Client: A tryptophan sits in an arginine-bearing loop at the site I am looking at, on a phosphoesterase from Acetitomaculum ruminis. My starting binder is a 69-residue minibinder.

Target sequence: MKYMAASDIHGNAYYCEKLMDAFEKEGANKLLIAGDLAAYSSWGVSNNEGLFVHDILNQYAQDIICVSGNCDDPEEQVDYDFDMREILKVVSFEDKKIYLTHGHIYNPSNPPKMEKGSILLCGHSHIPAYEEYKDYIYLNPGSVSKPRRGSWHGYLLLTENEFIWKDLDGNIMHKIP

Starting binder: PPSLHAFGEPDGPDDDEDDAYTEAEEEELRQLFASGLDRATMWKEFKAFYDRHLVHRAARRAAGLSPRR

The predicted pose of the binder on its target:
Amino acid sequence: MKYMAASDIHGNAYYCEKLMDAFEKEGANKLLIAGDLAAYSSWGVSNNEGLFVHDILNQYAQDIICVSGNCDDPEEQVDYDFDMREILKVVSFEDKKIYLTHGHIYNPSNPPKMEKGSILLCGHSHIPAYEEYKDYIYLNPGSVSKPRRGSWHGYLLLTENEFIWKDLDGNIMHKIP
Amino acid sequence: PPSLHAFGEPDGPDDDEDDAYTEAEEEELRQLFASGLDRATMWKEFKAFYDRHLVHRAARRAAGLSPRR
Repeated sequence: MKYMAASDIHGNAYYCEKLMDAFEKEGANKLLIAGDLAAYSSWGVSNNEGLFVHDILNQYAQDIICVSGNCDDPEEQVDYDFDMREILKVVSFEDKKIYLTHGHIYNPSNPPKMEKGSILLCGHSHIPAYEEYKDYIYLNPGSVSKPRRGSWHGYLLLTENEFIWKDLDGNIMHKIP
Repeated sequence: PPSLHAFGEPDGPDDDEDDAYTEAEEEELRQLFASGLDRATMWKEFKAFYDRHLVHRAARRAAGLSPRR
């Protein structure tokens, strides 16, 4: 079982396509998106870049689990074939629960109620990260499109035994353990 | 400094403020989207445009220039 996690696409269709190419190459069973699709915010008067984001992601609608970020417009739901409006989704993975949320409401400073041994998977910071807390593990895949603090355009793989951060070319950037 | 194992540098550059299109790039995109091309062809042309945008953006960053110059 392999899940892929990504976040903070921010309406960038160029990097969105690279993410979905990576999703196919990795052979992941699900893609978890931690919010800020934000294709409407990239919508200029003279371009349709956000429309390409809708087109690209809808080809994989059956494989996507997505939550809403602070930059997401709920009216954009009409353009997606998967739900993108919930603040928090609980996803089963192996013998664990993943609490998928963007991080602007629930985060390590304000965690949701979780089963002991769960994963809190957030975006929002645009910085890939890992932290062990007493009762859960915090994970952040960074930003597909707008990495901060010199990080990379990338995603996270969750397997039974490993967390693997990769750039969009599939290079391993970090691995836990 | 956070206690997180954050995989960036505390003073590393952010990519989110530097990816704005120049006025010339905006005009190029306006022409593409008004061109009457089919959607698949527009997509291919957009990708080629974005490749060029990244080259130009890297050159501007190396020279210390903004898109509005």

How do they fit together?

Consultant: That tryptophan is the target's Trp152. In the model, the binder's long N-terminal loop passes over it and follows the target's Lys146 to His153 loop, while two binder helices meet a patch around the target's Tyr14 and Phe52. All structures and binding effects here are computed and would need confirming by experiment. Each mutant is compared with the template, meaning the best design so far.

Client: What happens with Ser3 to Pro and Asp15 to Glu in the binder's loop?

Consultant: Predicted affinity rises, and this mutant becomes the template. Ser3 only grazed the target's Glu131, and proline makes no lasting contact. Glu15 keeps the aspartate's contacts with the target's Lys146 and Pro147 and its hydrogen bond to His153, and now also packs against that histidine. The binder's Asp19 gains a salt bridge to Lys146. Glutamate's extra reach may seat the loop better, though the proline could contribute too.

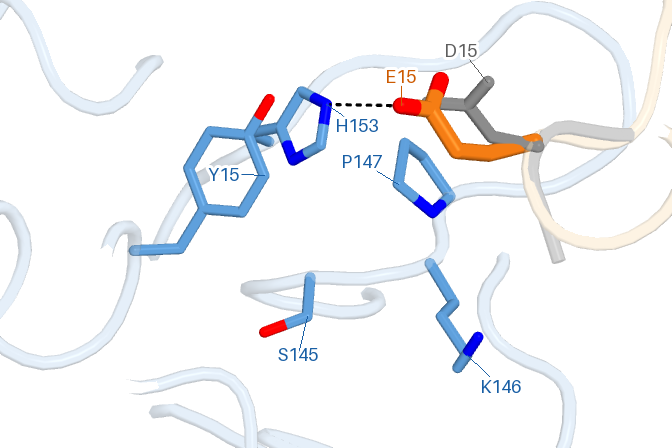
Asp15 to Glu near the target's Lys146, Pro147 and His153, with the old side chain gray, the new one orange and target residues blue. Throughout, dashed lines are the polar contacts of just the one model drawn; the text counts only contacts that most of the models share.

Client: What about Phe7 to Glu in the loop, with Leu29 to Ala in the first helix?

Consultant: That pair is computed to be unfavorable. Phe7 lay among the target's Pro128, Ala129, Tyr130, Trp152, Trp165 and His174, with a backbone hydrogen bond to Pro128. Glutamate holds none of this, and Ala29 gives up leucine's contact with the target's Val45. The pose shifts, and the binder's His5, Glu9 and Pro13 lose backbone bonds. A charge probably suits that largely aromatic pocket poorly, although the two mutations are not separated.

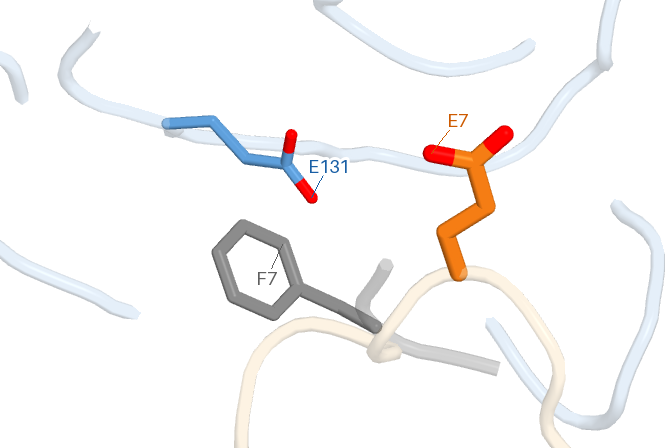
Phe7 to Glu, with the old binder laid onto the new pose and the target's Glu131 drawn.

Client: And Phe46 to Tyr with Tyr50 to Phe, both in the second helix?

Consultant: Together they are predicted to be harmless but no real help, so the template stays. Tyr46 keeps the packing on the target's Glu49 and Phe52, adds Ala13 and Tyr14, and hydrogen bonds to Glu49. Phe50 still rests on the target's Tyr14 and Tyr15 but has no hydroxyl to bond with Asn12. One hydroxyl's gain may offset the other's loss.

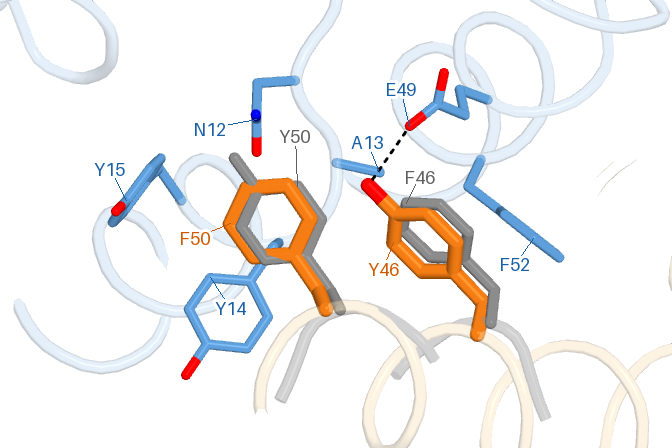
Phe46 to Tyr and Tyr50 to Phe, with the target's Asn12, Tyr14, Tyr15, Glu49 and Phe52.

Client: How does Pro10 to Phe fare alongside Glu26 to Arg and Phe33 to Gln?

Consultant: The mutant underperforms in silico. In the loop, Phe10 adds packing on the target's Ile127, Pro128, Arg149, Ser151 and Trp152, but the binder's His5, Phe7 and Glu9 lose their backbone bonds. In the first helix, position 26 trades the target's Gly44 for Val45, and Gln33 abandons the packing on Phe52, only brushing Ser46 and Asn48. The new ring's contacts apparently do not repay what is lost.

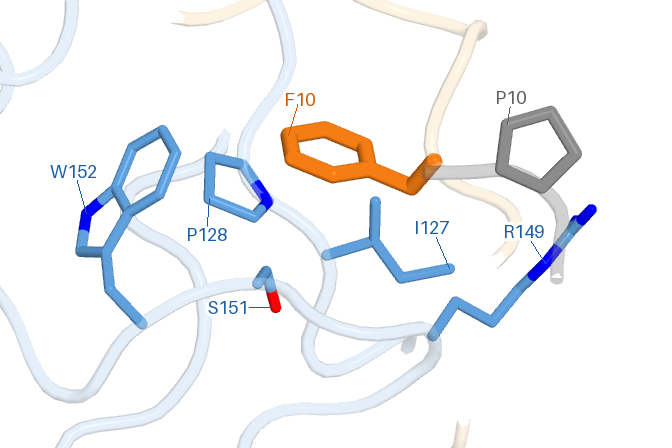
Pro10 to Phe by the target's Ile127, Pro128, Arg149 and Trp152, with the old binder laid onto the new pose.

Client: What do Glu9 to Gly and Phe46 to Leu do?

Consultant: They bring a large predicted loss. Gly9 retains the backbone bond to the target's Arg149, while Leu46 keeps Phe52 but no longer reaches Glu49. The binder's Asp16 and Asp19 also lose their salt bridges to the target's Arg148 and Lys146. Glycine may loosen the loop and leucine may underfill the helical patch, and either could be responsible.

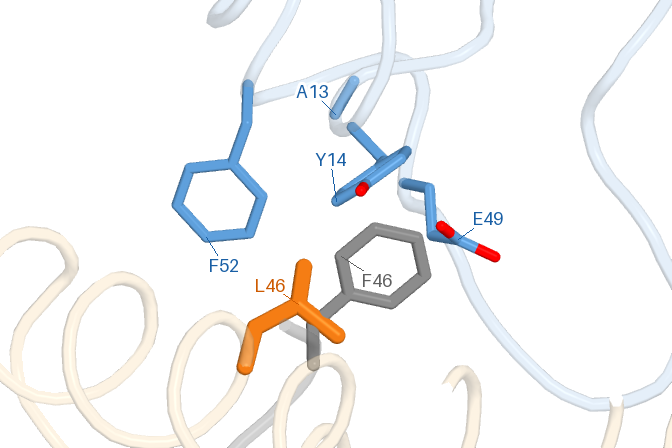
Phe46 to Leu, with the target's Ala13, Tyr14, Glu49 and Phe52.

Client: Suppose we combine Gly12 to Ser, Glu26 to Gln and Tyr50 to Gln?

Consultant: Predicted affinity falls sharply. No reliable pose emerges, so only the old contacts can be described. Gly12 lightly touched the target's Arg149 and Gly150, Glu26 lay against Gly44, and Tyr50 bonded to Asn12 while packing on Tyr14 and Tyr15. Losing that ring is a plausible cause, but so is replacing a glycine, whose flexibility the loop may need.

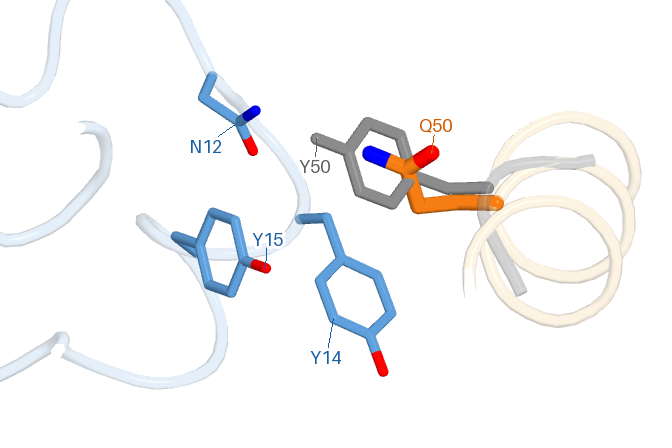
Tyr50 to Gln, with the target's Asn12, Tyr14 and Tyr15.

Client: What about Leu4 to Pro, Ala6 to Ile and Phe46 to Tyr?

Consultant: This mutant outperforms the template in silico and replaces it, carrying all three mutations forward. Leu4 and Ala6 hardly met the target, whereas Pro4 packs on its Tyr138 and Ile6 on its Ile127. The binder's Pro2 now engages the target's Tyr133, and His5 gains a backbone hydrogen bond to Glu131. Tyr46 again bonds to Glu49 and reaches Ala13 and Tyr14, this time with the binder's Tyr50 intact. Nonpolar packing near the N-terminus and the added hydroxyl may both help, so the credit stays with the set.

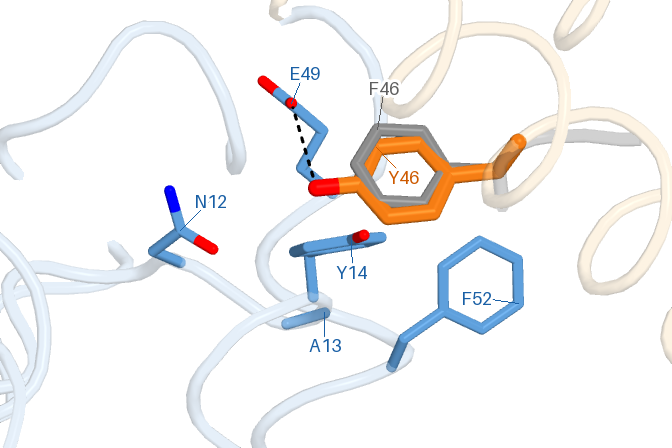
Phe46 to Tyr, with the target's Asn12, Ala13, Tyr14, Glu49 and Phe52.

Client: How about the binder's Glu17 to Asp with Tyr50 to Phe?

Consultant: The result is a predicted loss. Neither acid at loop position 17 makes steady contact with the target. Phe50 keeps the ring packing but drops the bond to the target's Asn12, and the binder's Tyr46 slips off Ala13. The missing hydroxyl is the likelier explanation, though an indirect effect of the shorter acid remains possible.

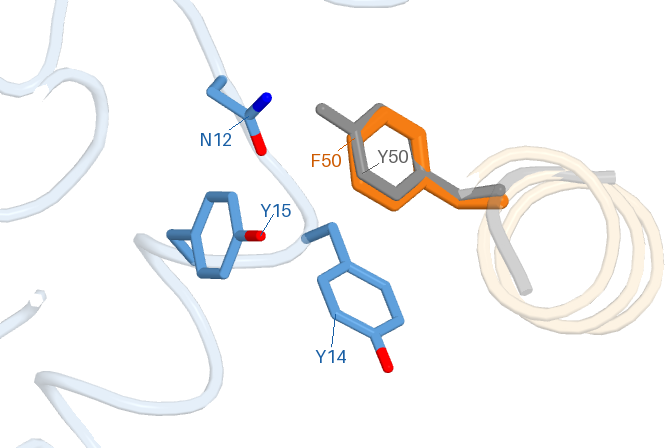
Tyr50 to Phe beside the target's Asn12, Tyr14 and Tyr15.

Client: And Asp19 to Gly with Tyr50 to Phe?

Consultant: That combination is predicted to be harmful. Glycine removes the loop's salt bridge to the target's Lys146, and Phe50 again cannot bond to Asn12. A polar link disappears from both the loop and the helix, and each may cost something.

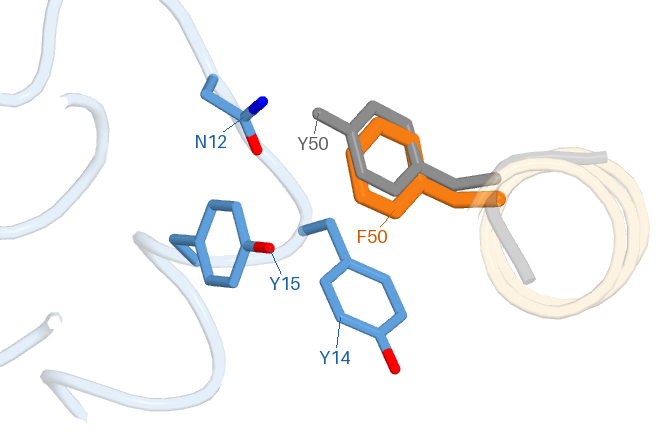
The Tyr50 to Phe mutation, with the target's Asn12, Tyr14 and Tyr15 drawn.

Client: What comes of Glu9 to Gly, Lys47 to Gln and Leu54 to Met?

Consultant: They are computed to be strongly unfavorable. In the second helix, neutral Gln47 loses lysine's salt bridge to the target's Glu17, and Met54 leaves Tyr14 to skim Tyr15. A new hydrogen bond from the binder's Arg57 to Tyr15 does not appear to compensate. Gly9 keeps its backbone bond, yet both mutants carrying it fare much worse, which hints at a cost the contacts do not show.

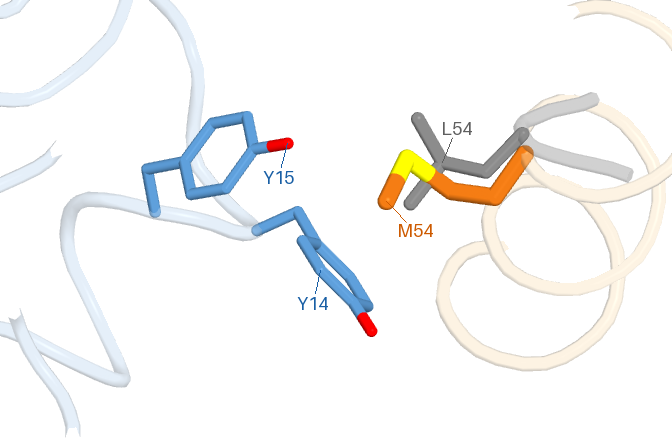
Leu54 to Met, with the target's Tyr14 and Tyr15.

Client: What if Glu9 to Asp accompanies Tyr50 to Phe and Arg57 to Asn?

Consultant: Predicted affinity falls. Asp9 preserves the backbone bond to the target's Arg149, and position 57, in the second helix, has no steady contact before or after. Phe50 lacks the Asn12 bond, while the binder's Glu15 and Asp19 both let go of the target's Lys146. Those losses could explain the result, though it is unclear which mutation disturbs the lysine contacts.

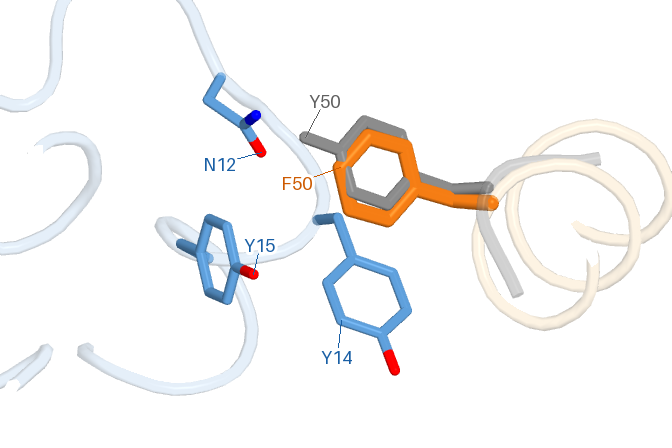
Tyr50 to Phe next to the target's Asn12, Tyr14 and Tyr15.

Client: How do the loop mutations Asp16 to Met and Asp19 to Glu turn out?

Consultant: They underperform in silico. Asp16 packed on the target's Lys146 and formed a salt bridge with Arg148, and uncharged methionine does neither. Glu19 keeps its charge but loses the bridge to Lys146. This basic stretch seems to need acids in the right place, although the change at position 16 might itself displace Glu19.

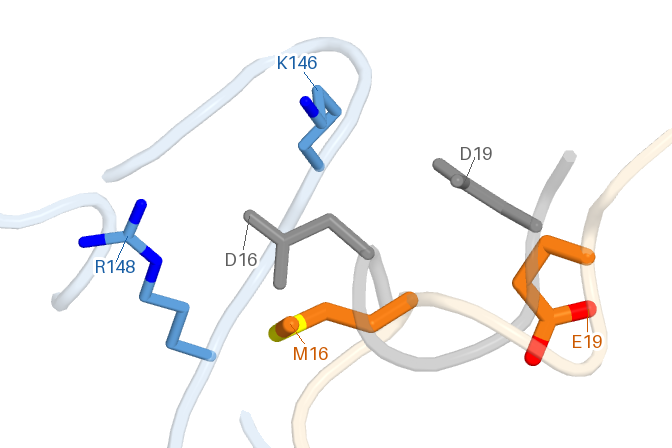
Asp16 to Met and Asp19 to Glu, with the target's Lys146 and Arg148.

Client: And Pro13 to Glu with Trp43 to Arg?

Consultant: Here the predicted loss is large, and no dependable pose is found. Pro13 made backbone bonds to the target's Arg149 and Gly150. Trp43, in the second helix, covered the target's Ala13, Glu17, Phe52 and Ile56. Arginine probably fits that mostly nonpolar surface badly, and removing proline may also relax the loop's shape.

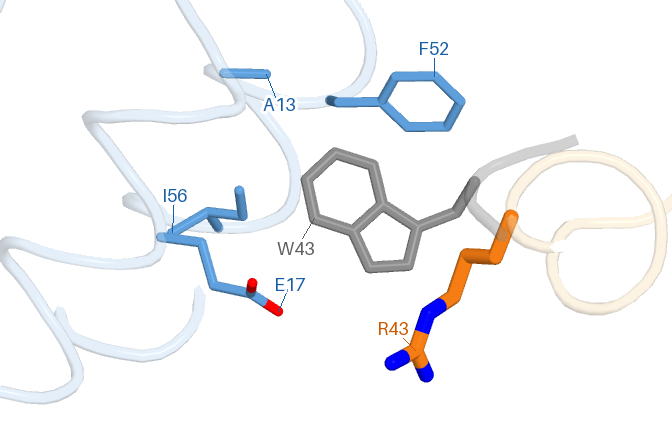
Trp43 to Arg, with the mutant laid onto the earlier pose beside the target's Ala13, Glu17, Phe52 and Ile56.

Client: What about Gly8 to Tyr and Asp14 to Glu in the loop?

Consultant: The pair is predicted to be very harmful. Tyr8 packs on the target's Ile127 and Arg149, which glycine only brushed. Glu14 forms a salt bridge with Arg149, replacing aspartate's bond to that residue's backbone and its packing on Arg148. Meanwhile the binder's Pro2 and Pro4 come away from the target's Tyr133 and Tyr138. The bulkier side chains may pull the loop out of place, outweighing their new contacts.

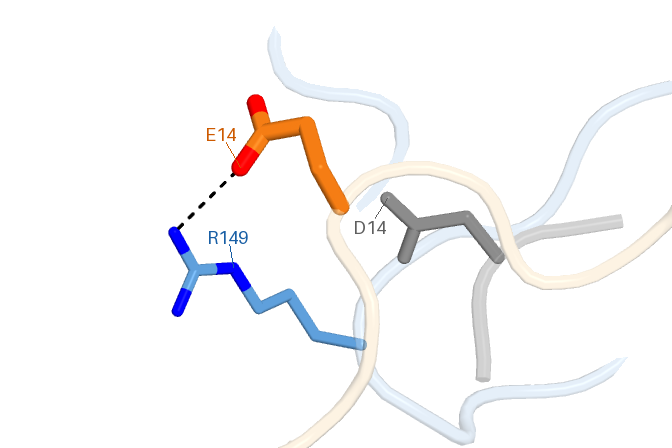
Asp14 to Glu by the target's Arg149, with the old binder laid onto the new pose.

Client: How does the mutant with Glu9 to Asp, Glu15 to Ser and Tyr50 to Phe compare?

Consultant: It is computed to be unfavorable. Asp9 keeps its backbone bond. Ser15 stays against the target's Lys146 and Pro147 and adds a bond to the latter's backbone, but seems too short to reach His153. The binder's Asp19 loses its salt bridge, and Phe50 again lacks the bond to the target's Asn12. Several polar contacts go at once, so no single mutation can be blamed.

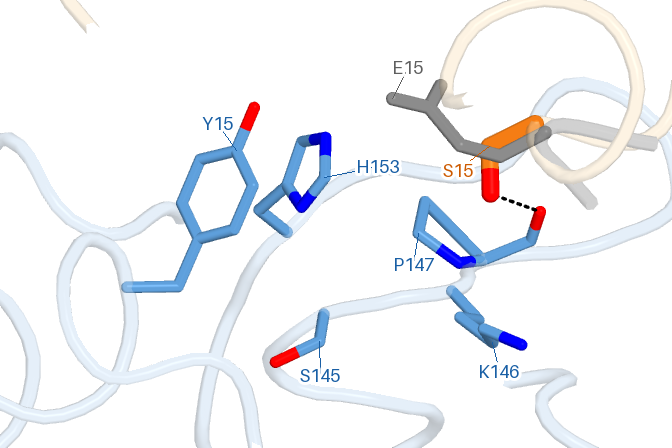
Glu15 to Ser, with the target's Lys146, Pro147 and His153.

Client: Which design comes out best overall?

Consultant: The template carrying Ser3 to Pro, Leu4 to Pro, Ala6 to Ile, Asp15 to Glu and Phe46 to Tyr. It far outperforms the starting binder in silico, with a confidently modelled interface.

Final binder: PPPPHIFGEPDGPDEDEDDAYTEAEEEELRQLFASGLDRATMWKEYKAFYDRHLVHRAARRAAGLSPRR

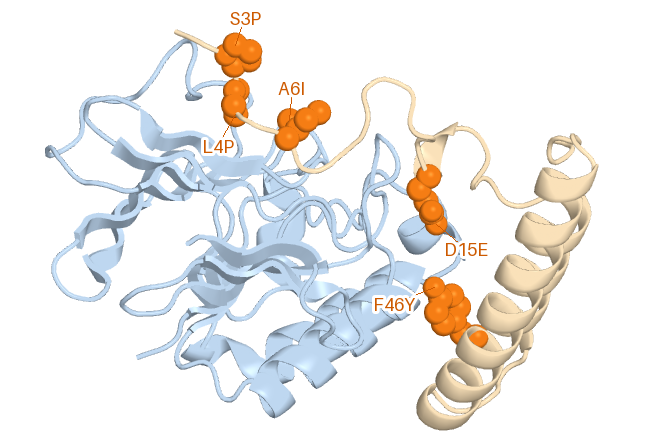
The whole final complex, with the target pale blue, the binder pale orange and side chains that differ from the start as orange spheres.

Client: So what does this target want from a binder?

Consultant: Along the binder's loop, the predictions favor an aromatic Phe7 in the pocket by the target's Trp152, nonpolar Pro4 and Ile6 beside it, and intact backbone bonds from His5, Phe7, Glu9 and Pro13. They favor acids at binder positions 14, 15, 16 and 19 facing the target's Lys146 to His153 loop, with glutamate at 15 and aspartate at the others.

On the helices, they favor the binder's Phe33, Trp43 and Tyr46 around the target's Phe52, and Tyr50 and Leu54 on its Tyr14. The hydroxyls of binder Tyr46 and Tyr50 reach the target's Glu49 and Asn12, while binder Arg39 and Lys47 pair with its Asp55 and Glu17.

Since the mutations come in groups, the cautions are inferences. The predictions discourage charged or polar replacements for the aromatic anchors, glycine at binder position 9, bulky rings at 8 or 10, and removal of the Tyr50 hydroxyl or the loop's salt bridges.